Side-chain swaps in a nanobody against a DUF2190 family protein

The surface that the nanobody covered on its target, a DUF2190 family protein from Hydrogenothermaceae, was made of several strands and their adjoining loops. It offered an aromatic, largely nonpolar patch, an acidic side chain on a central strand, and a stretch rich in proline and threonine. All structures and binding effects described here were inferred by computation, not observed in experiments.

Target sequence: MLRYDRDDRVLIKNTGTSDIAANSLVKVGNWVGVAYTDIPAGQEGIIMTRGVFELPVADPTVAIASGDLLQYDGNGGVKPYDSTDTANPKIGKAFAEKIAGETTVLVTLMPELY

Starting nanobody: QVQLQESGGGLVQAGGSLRLSCAVSGSLSGFISLDWYRQAPGKQRELVASLIGNHLIYYADSVKGRFTITRDNAKNTVYLQMNSLKPEDTAVYYCHAKERSGFRGGRGPDYWGQGTQVTVSS

Backbone model:
């Protein structure tokens, strides 16, 4: 039964030049997720591709309603879905309201969206 | 448990500079955002600058190009360099930090400093 409760974890290789900090949102290849541990440059590590996480927002001034579609911002944060941004994947939905001025949003990650 | 202590405020003439410091009683890596707010008399507290996540930096439009937020992980300190100060920058400046909520769950707790007064004379 362990494989059923582990389908939200993906092994990736950090091919970048910078370390990936635990609990950060990262895009590695076609995967987007939250690092389970620190992942030094050149090393392998696990990212969480499902679950509810408090993640940084690209623009704190923007209000986000519960259920709003969210997109990777290209730099470790999230933004509301922008259909004109074809470079970054949709990653999930807002799990709760984020009011203007807050720097984070709760996100339910949905790998089916990218 | 987490304590934030601001310093570096004071009286400065318009066009001058100040550097605010916020000493944090724990590792800066434990926080998902490290922020400066300000509140002028009779106004609501407003977000001025933020270090958000590992790479994101936010500035309010009113301070872009004049203010710079930075951090020193070795000293567990967040800075706000304020250049080209204007009388409308007069406010109490607050350090704020949002702790990571752990692996899953709700939002992490917020911590506020006591504030430091910045007064810009014309």
């Amino acid at each position: 039964m362990l494989r059923y409760d582990r389908d939200d974890r993906v092994l990736i290789k950090n091919t970048g030049t910078s370390d990936i900090a635990a609990n950060s949102l990262v895009k590695v290849g076609n995967w987007v997720g939250v690092a389970y541990t620190d992942i030094p440059a050149g090393q392998e590590g696990i990212i969480m591709t499902r679950g509810v996480f408090e993640l940084p927002v690209a623009d704190p001034t923007v209000a986000i309603a519960s259920g709003d579609l969210l997109q990777y911002d290209g730099n470790g944060g999230v933004k509301p879905y922008d259909s004109t941004d074809t470079a970054n994947p949709k990653i999930g939905k807002a799990f709760a309201e984020k009011i203007a001025g807050e720097t984070t949003v709760l996100v339910t990650l949905m790998p089916e969206l990218y | 448990q987490v304590q934030l202590q601001e310093s570096g405020g004071g009286l400065v003439q318009a066009g001058g500079s100040l550097r605010l410091s916020c000493a944090v009683s724990g590792s800066l890596s434990g926080f998902i955002s490290l922020d400066w707010y300000r509140q002028a008399p009779g106004k609501q507290r407003e977000l001025v600058a933020s270090l958000i996540g590992n790479h994101l930096i936010y500035y309010a439009d009113s301070v872009k190009g004049r203010f710079t937020i930075t951090r020193d992980n070795a000293k567990n300190t967040v800075y706000l360099q304020m250049n080209s100060l204007k009388p409308e920058d007069t406010a109490v400046y607050y350090c704020h930090a949002k702790e990571r909520s752990g692996f899953r769950g709700g939002r992490g707790p917020d911590y506020w400093g006591q504030g430091t007064q910045v007064t810009v004379s014309s």

Residues are numbered sequentially along each chain, not by an antibody scheme. Each step made one or two swaps in the template, meaning the best design up to that point, and was compared with it.

The first step was R104Y+G105V, in the binder's CDR3. Arg104 had no lasting contact, while Gly105 brushed the target's Val52 and Leu106. The short version: likely much worse binding. No reliable bound structure emerged. Valine may have restricted a backbone shape that glycine allowed, though the tyrosine could also have been responsible.

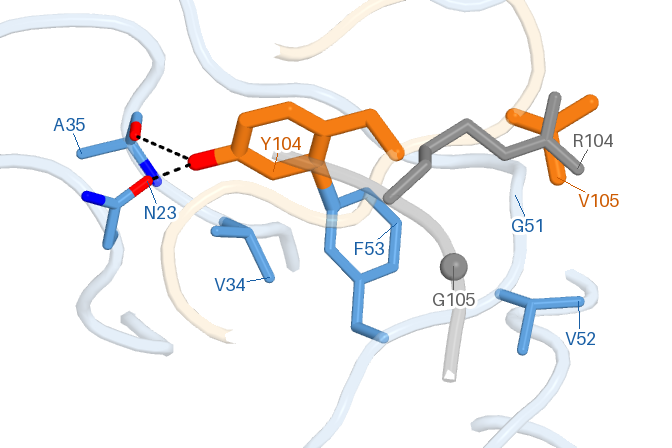
R104Y+G105V near the target's Val52 and Phe53, with old side chains gray, new ones orange and target residues blue. Only one of the repeated predictions is pictured each time, with dashes for its possible hydrogen bonds; the text goes by what most predictions agree on, which may be fewer bonds.

Next came S33N in CDR1, where the serine lay against the target's Thr103 and hydrogen-bonded to it. The model said this swap weakened the interface. Asn33 kept a hydrogen bond and added one to the threonine's backbone, but the binder's Ile32 and Ile52 lost packing against the target's Leu55 and Thr103, respectively. The larger side chain probably disturbed its neighbours' fit.

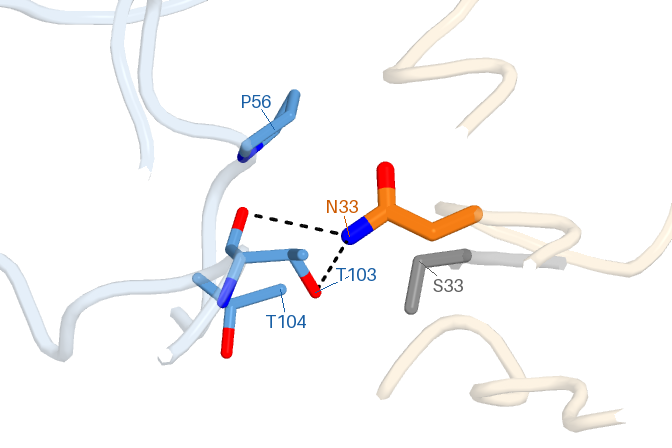
S33N beside the target's Pro56, Thr103 and Thr104.

G53W+F103W changed a CDR2 glycine that grazed the target's Pro56 and a CDR3 phenylalanine seated on the target's Tyr36, Met48 and Phe53. This variant was predicted to bind far less tightly than the template. Its placement on the target became uncertain, and either tryptophan might have been too bulky.

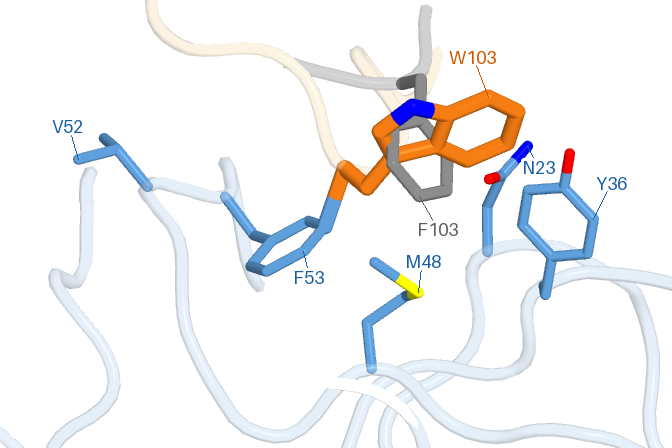
F103W among the target's Tyr36, Met48 and Phe53.

K98R+R107N altered two CDR3 residues that both formed salt bridges with the target's Glu54. Lys98 also touched the target's Thr104, while Arg107 reached its Leu106 and the backbone of Glu97. In this variant, the modelled interaction was greatly weakened, leaving no trustworthy complex. Asparagine lacks arginine's charge and reach, a plausible cause, although the swaps were not separated.

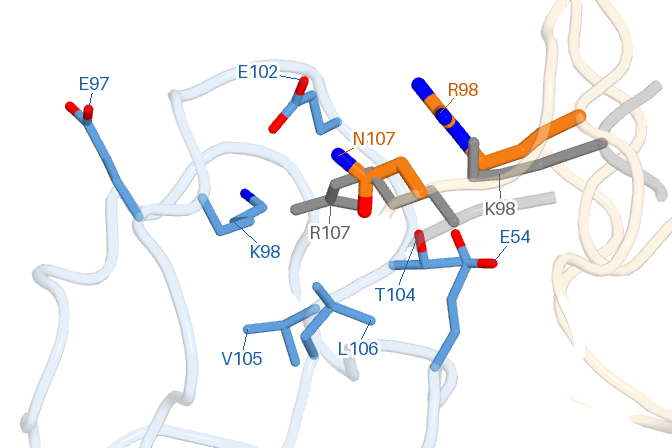
K98R+R107N around the target's Glu54, Glu97 and Leu106.

N54S+S101D involved two light contacts: CDR2's Asn54 with the target's Ala21 and Ser24, and CDR3's Ser101 with the target's Glu54. The pair was expected to make the binder less potent. Neither new residue held a steady contact. The binder's Gly105 gained a backbone hydrogen bond to the target's Val52, but its Arg104 approached the target's Arg6. Repulsion there, or between the new aspartate and the target's Glu54, may have contributed.

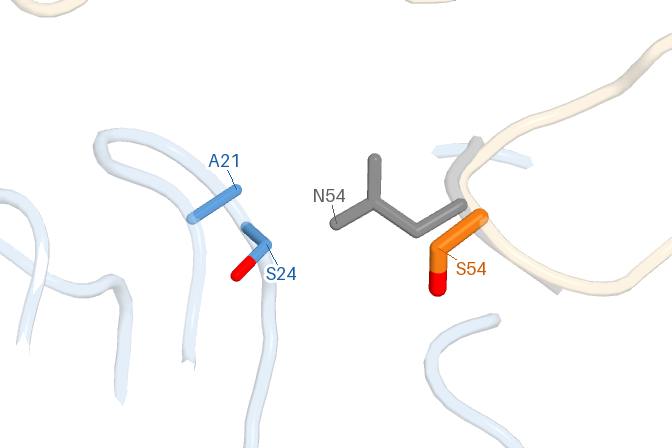
N54S near the target's Ala21 and Ser24.

Y58H replaced a CDR2 tyrosine resting on the target's Pro60 and Thr61. In short, binding was likely worse. Histidine kept only the proline contact, suggesting that its smaller, more polar ring covered this loop less well.

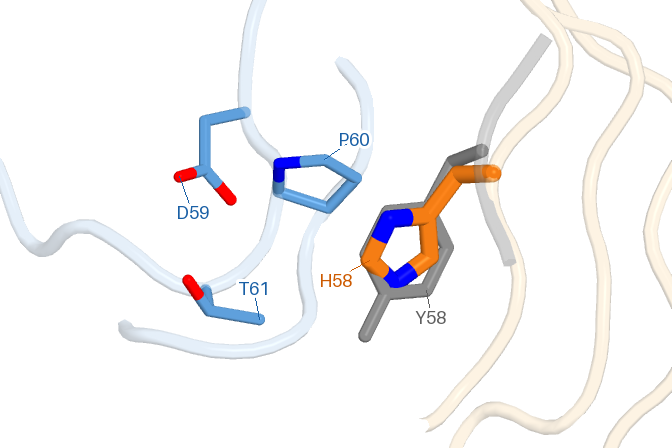
Y58H beside the target's Asp59, Pro60 and Thr61.

S50K+F103W combined a swap at CDR2's Ser50, in slight contact with the target's Thr103, with another at Phe103, the binder's ring on the aromatic patch. The model indicated a much weaker interface and gave no dependable binding arrangement. Tryptophan at 103 had now appeared in two such variants, but never alone, so its share remained unknown.

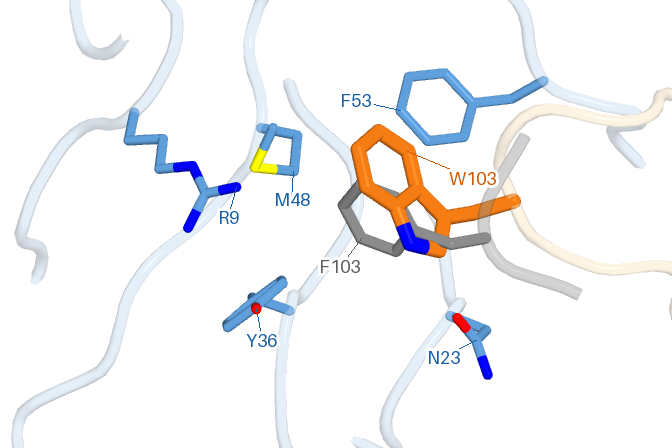
F103W, laid onto the template's pose, near the target's Tyr36, Met48 and Phe53.

In I32V+G53L, the binder's Ile32 in CDR1 had been lying across the target's Glu54, Leu55, Pro56 and Thr104, with Gly53 of CDR2 just reaching that proline. Predicted binding was far looser than the template's, and the complex could not be placed reliably. Valine may have underfilled its site, or leucine may have crowded the glycine's space, as tryptophan might have earlier.

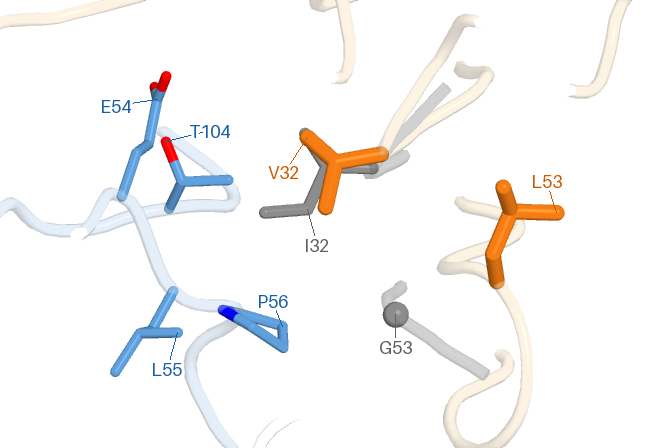
I32V+G53L against the target's Glu54, Leu55, Pro56 and Thr104.

S50L changed only the binder's serine that skimmed the target's Thr103. The computed interaction was greatly weakened, again without a credible bound structure. Together with the lysine variant, this suggested little room at position 50. A residue with few contacts can still matter by being small.

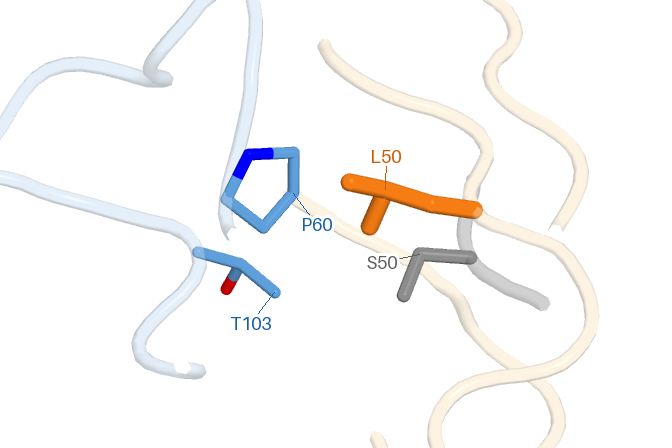
S50L near the target's Pro60 and Thr103.

S33A+L56I removed the binder's hydroxyl that bonded to the target's Thr103 and reshaped CDR2's Leu56, which loosely bordered the target's Pro56 to Ala58, Asp73, Asn75 and Gly77. The prediction was a less potent binder. Ala33 only grazed the threonine, while Ile56 kept most of the leucine's faint contacts. The lost hydrogen bond was the likelier cause.

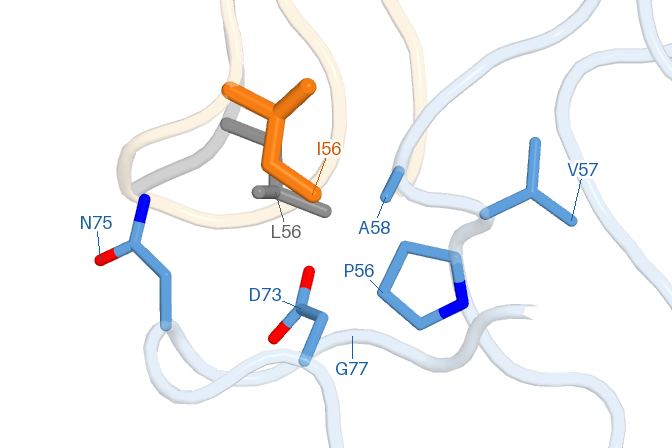
L56I near the target's Ala58, Asp73 and Asn75.

N54Q lengthened the CDR2 asparagine that lightly met the target's Ala21 and Ser24. The short version: likely better binding. Gln54 hydrogen-bonded to the backbone of the target's Asp19 and Ala21, presumably because an extra methylene brought its amide within reach. The binder's Phe103 also gained contact with the target's Asn23, though its Ser33 lost some packing. This design became the template.

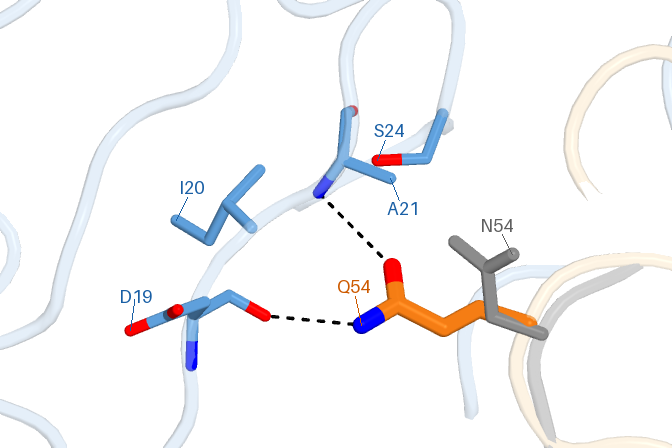
N54Q beside the target's Asp19, Ala21 and Ser24.

L56I+R100G followed. The binder's Leu56 now leaned on the target's Asn75, and Arg100 in CDR3 brushed the target's Ala22 and Asn23. The model said the pair greatly strengthened the interface. Ile56 settled against the target's Ala58, and Gly100 lay lightly by its Glu54. The binder's Ser101 gained a backbone hydrogen bond to that glutamate, and Ser33 regained its packing. Meanwhile the binder's Gln54 lost both of its hydrogen bonds, and Ile32 lost contact with the glutamate. Glycine may have let CDR3 settle closer, but neither swap was tested alone. Both joined N54Q in the new template.

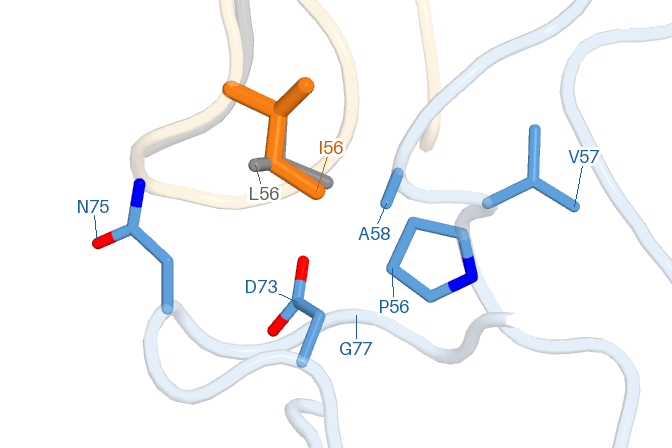
L56I near the target's Val57, Ala58 and Asn75.

K98S+G108V changed two CDR3 partners of the target's Glu54: Lys98, through a salt bridge, and Gly108, through its backbone. The variant was predicted to bind far less tightly, with no well-defined complex. Serine could not supply the charge, and valine may have strained the loop; either could explain the result.

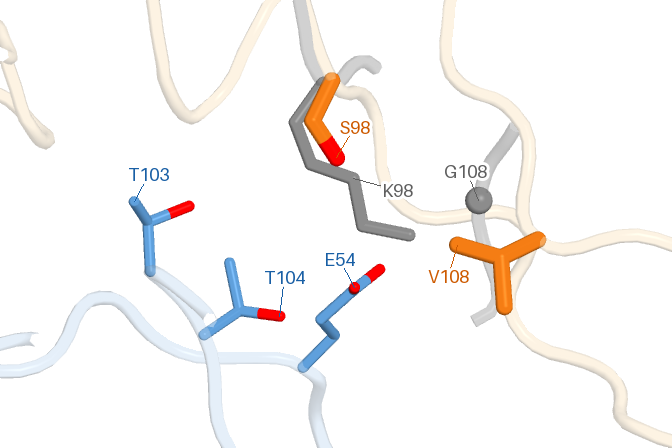
K98S+G108V, laid onto the template's pose, near the target's Glu54, Thr103 and Thr104.

I56H+R107M replaced the binder's Ile56, against the target's Ala58, and its Arg107, which lay along the target's Glu54 and Leu106 and hydrogen-bonded to Thr104 and the Glu97 backbone. The modelled interaction was much weaker, and its geometry uncertain. Methionine is long but uncharged and cannot donate those bonds, which may have mattered on this acidic surface.

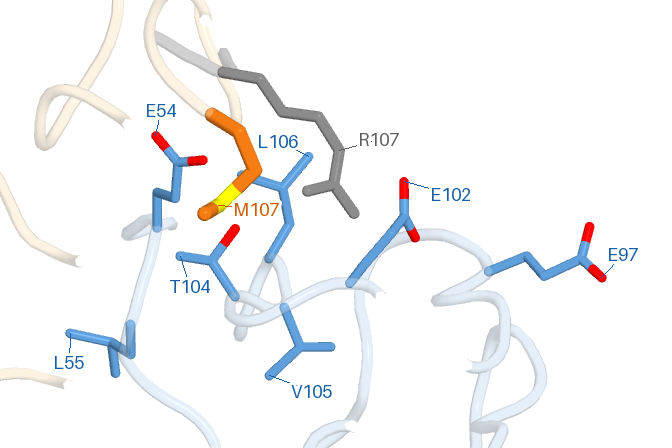
R107M, laid onto the template's pose, near the target's Glu54, Glu97 and Leu106.

S101Y replaced a CDR3 serine now hydrogen-bonded to the target's Glu54 through both backbone and side chain. The swap was expected to leave the binder less potent. Tyr101 found no stable contact, and the binder's Phe103 lost touch with the target's Asn23. Like aspartate earlier, tyrosine seemed a poor substitute for a small, neutral hydroxyl beside the glutamate.

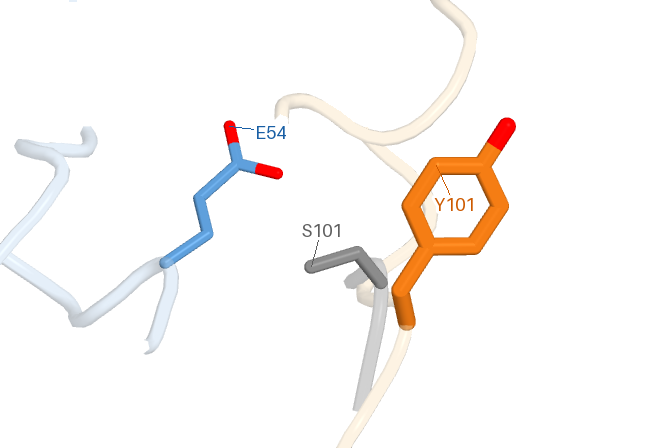
S101Y near the target's Glu54.

I56H+R107K revisited the binder's isoleucine on the target's Ala58 and its arginine along the target's Glu54 and Leu106. In brief, binding was likely worse. His56 kept the alanine contact and hydrogen-bonded to the target's Asp73. Lys107 kept the packing but traded arginine's hydrogen bonds for a salt bridge with the target's Glu102. The smaller loss than with I56H+R107M suggested that positive charge mattered at 107.

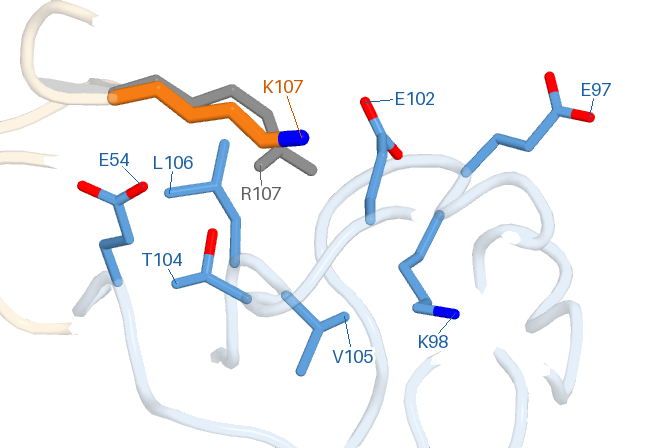
R107K among the target's Glu54, Glu102 and Leu106.

I56Q+Y58F altered the CDR2 residues covering the target's Ala58, Pro60 and Thr61. The model indicated a weaker interface. Both new residues kept those contacts, and Gln56 added a hydrogen bond to the alanine's backbone. Other contacts shifted both ways, with the binder's Ser101 losing its backbone bond to the target's Glu54. The contacts did not single out a cause.

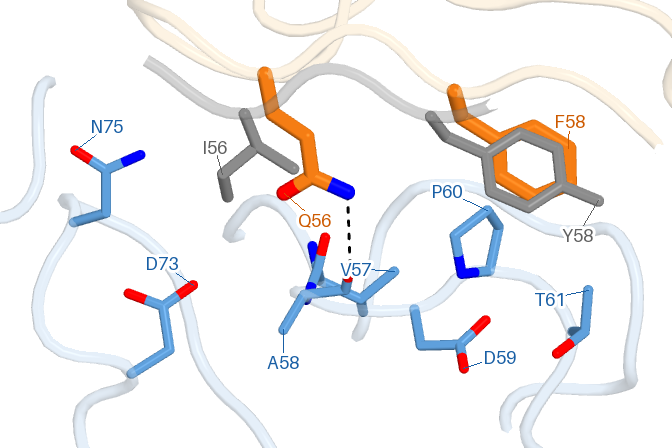
I56Q+Y58F beside the target's Ala58, Pro60 and Thr61.

R107K alone replaced the binder's arginine that hydrogen-bonded to the target's Glu97 backbone and Thr104. This variant was predicted to bind about as tightly as the template, which was retained. Lysine again lay along the target's Glu54 and Leu106 and paired with Glu102, perhaps offsetting the lost bonds, while the binder's Phe103 lost contact with the target's Asn23 and Ala35. By comparison, histidine at 56 probably caused the loss in I56H+R107K, despite its extra hydrogen bond.

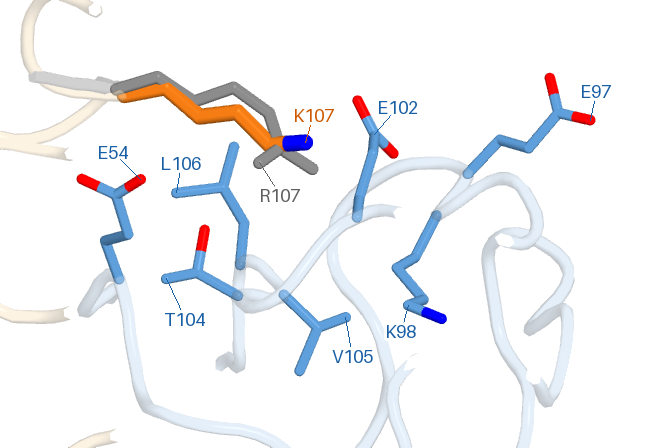
R107K near the target's Glu97, Glu102 and Thr104.

The best design overall carried N54Q+L56I+R100G. It was predicted to bind far better than the starting nanobody, with a confidently modelled interface.

Final nanobody: QVQLQESGGGLVQAGGSLRLSCAVSGSLSGFISLDWYRQAPGKQRELVASLIGQHIIYYADSVKGRFTITRDNAKNTVYLQMNSLKPEDTAVYYCHAKEGSGFRGGRGPDYWGQGTQVTVSS

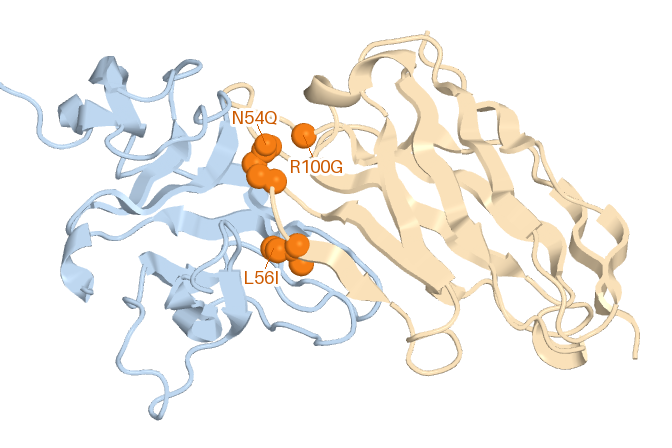
The final complex, with the target pale blue, the binder pale orange and the side chains changed from the start as orange spheres.

For this target, the predictions favored a CDR3 organized around the target's Glu54, with the binder's Lys98 supplying a salt bridge and Ser101 and Gly108 supplying hydrogen bonds. Binder position 107 suited a long, positive side chain, either arginine or lysine. The binder's Phe103 covered the target's Tyr36, Met48, Phe53 and their neighbours.

Along the target's Leu55 to Thr61, the favored designs placed nonpolar or aromatic side chains: the binder's Ile32, Leu47, Ile52, Ile56 and Tyr58. The binder's Ser33 offered a compact hydrogen-bonding partner for the target's Thr103, and its His55 met the target's Asn75. Glutamine was favored at binder position 54, although its new bonds did not persist, and glycine at 100 was supported only together with Ile56.

The predictions argued against bulk at binder positions 50 and 101, against replacing Ser33, and against histidine at 56 or 58. With less certainty, because these swaps came in pairs, they also disfavored enlarging the binder's Gly53, Phe103, Gly105 or Gly108, shortening Ile32, and removing the charge at 98 or 107. An added hydrogen bond was not by itself a sign of better predicted binding.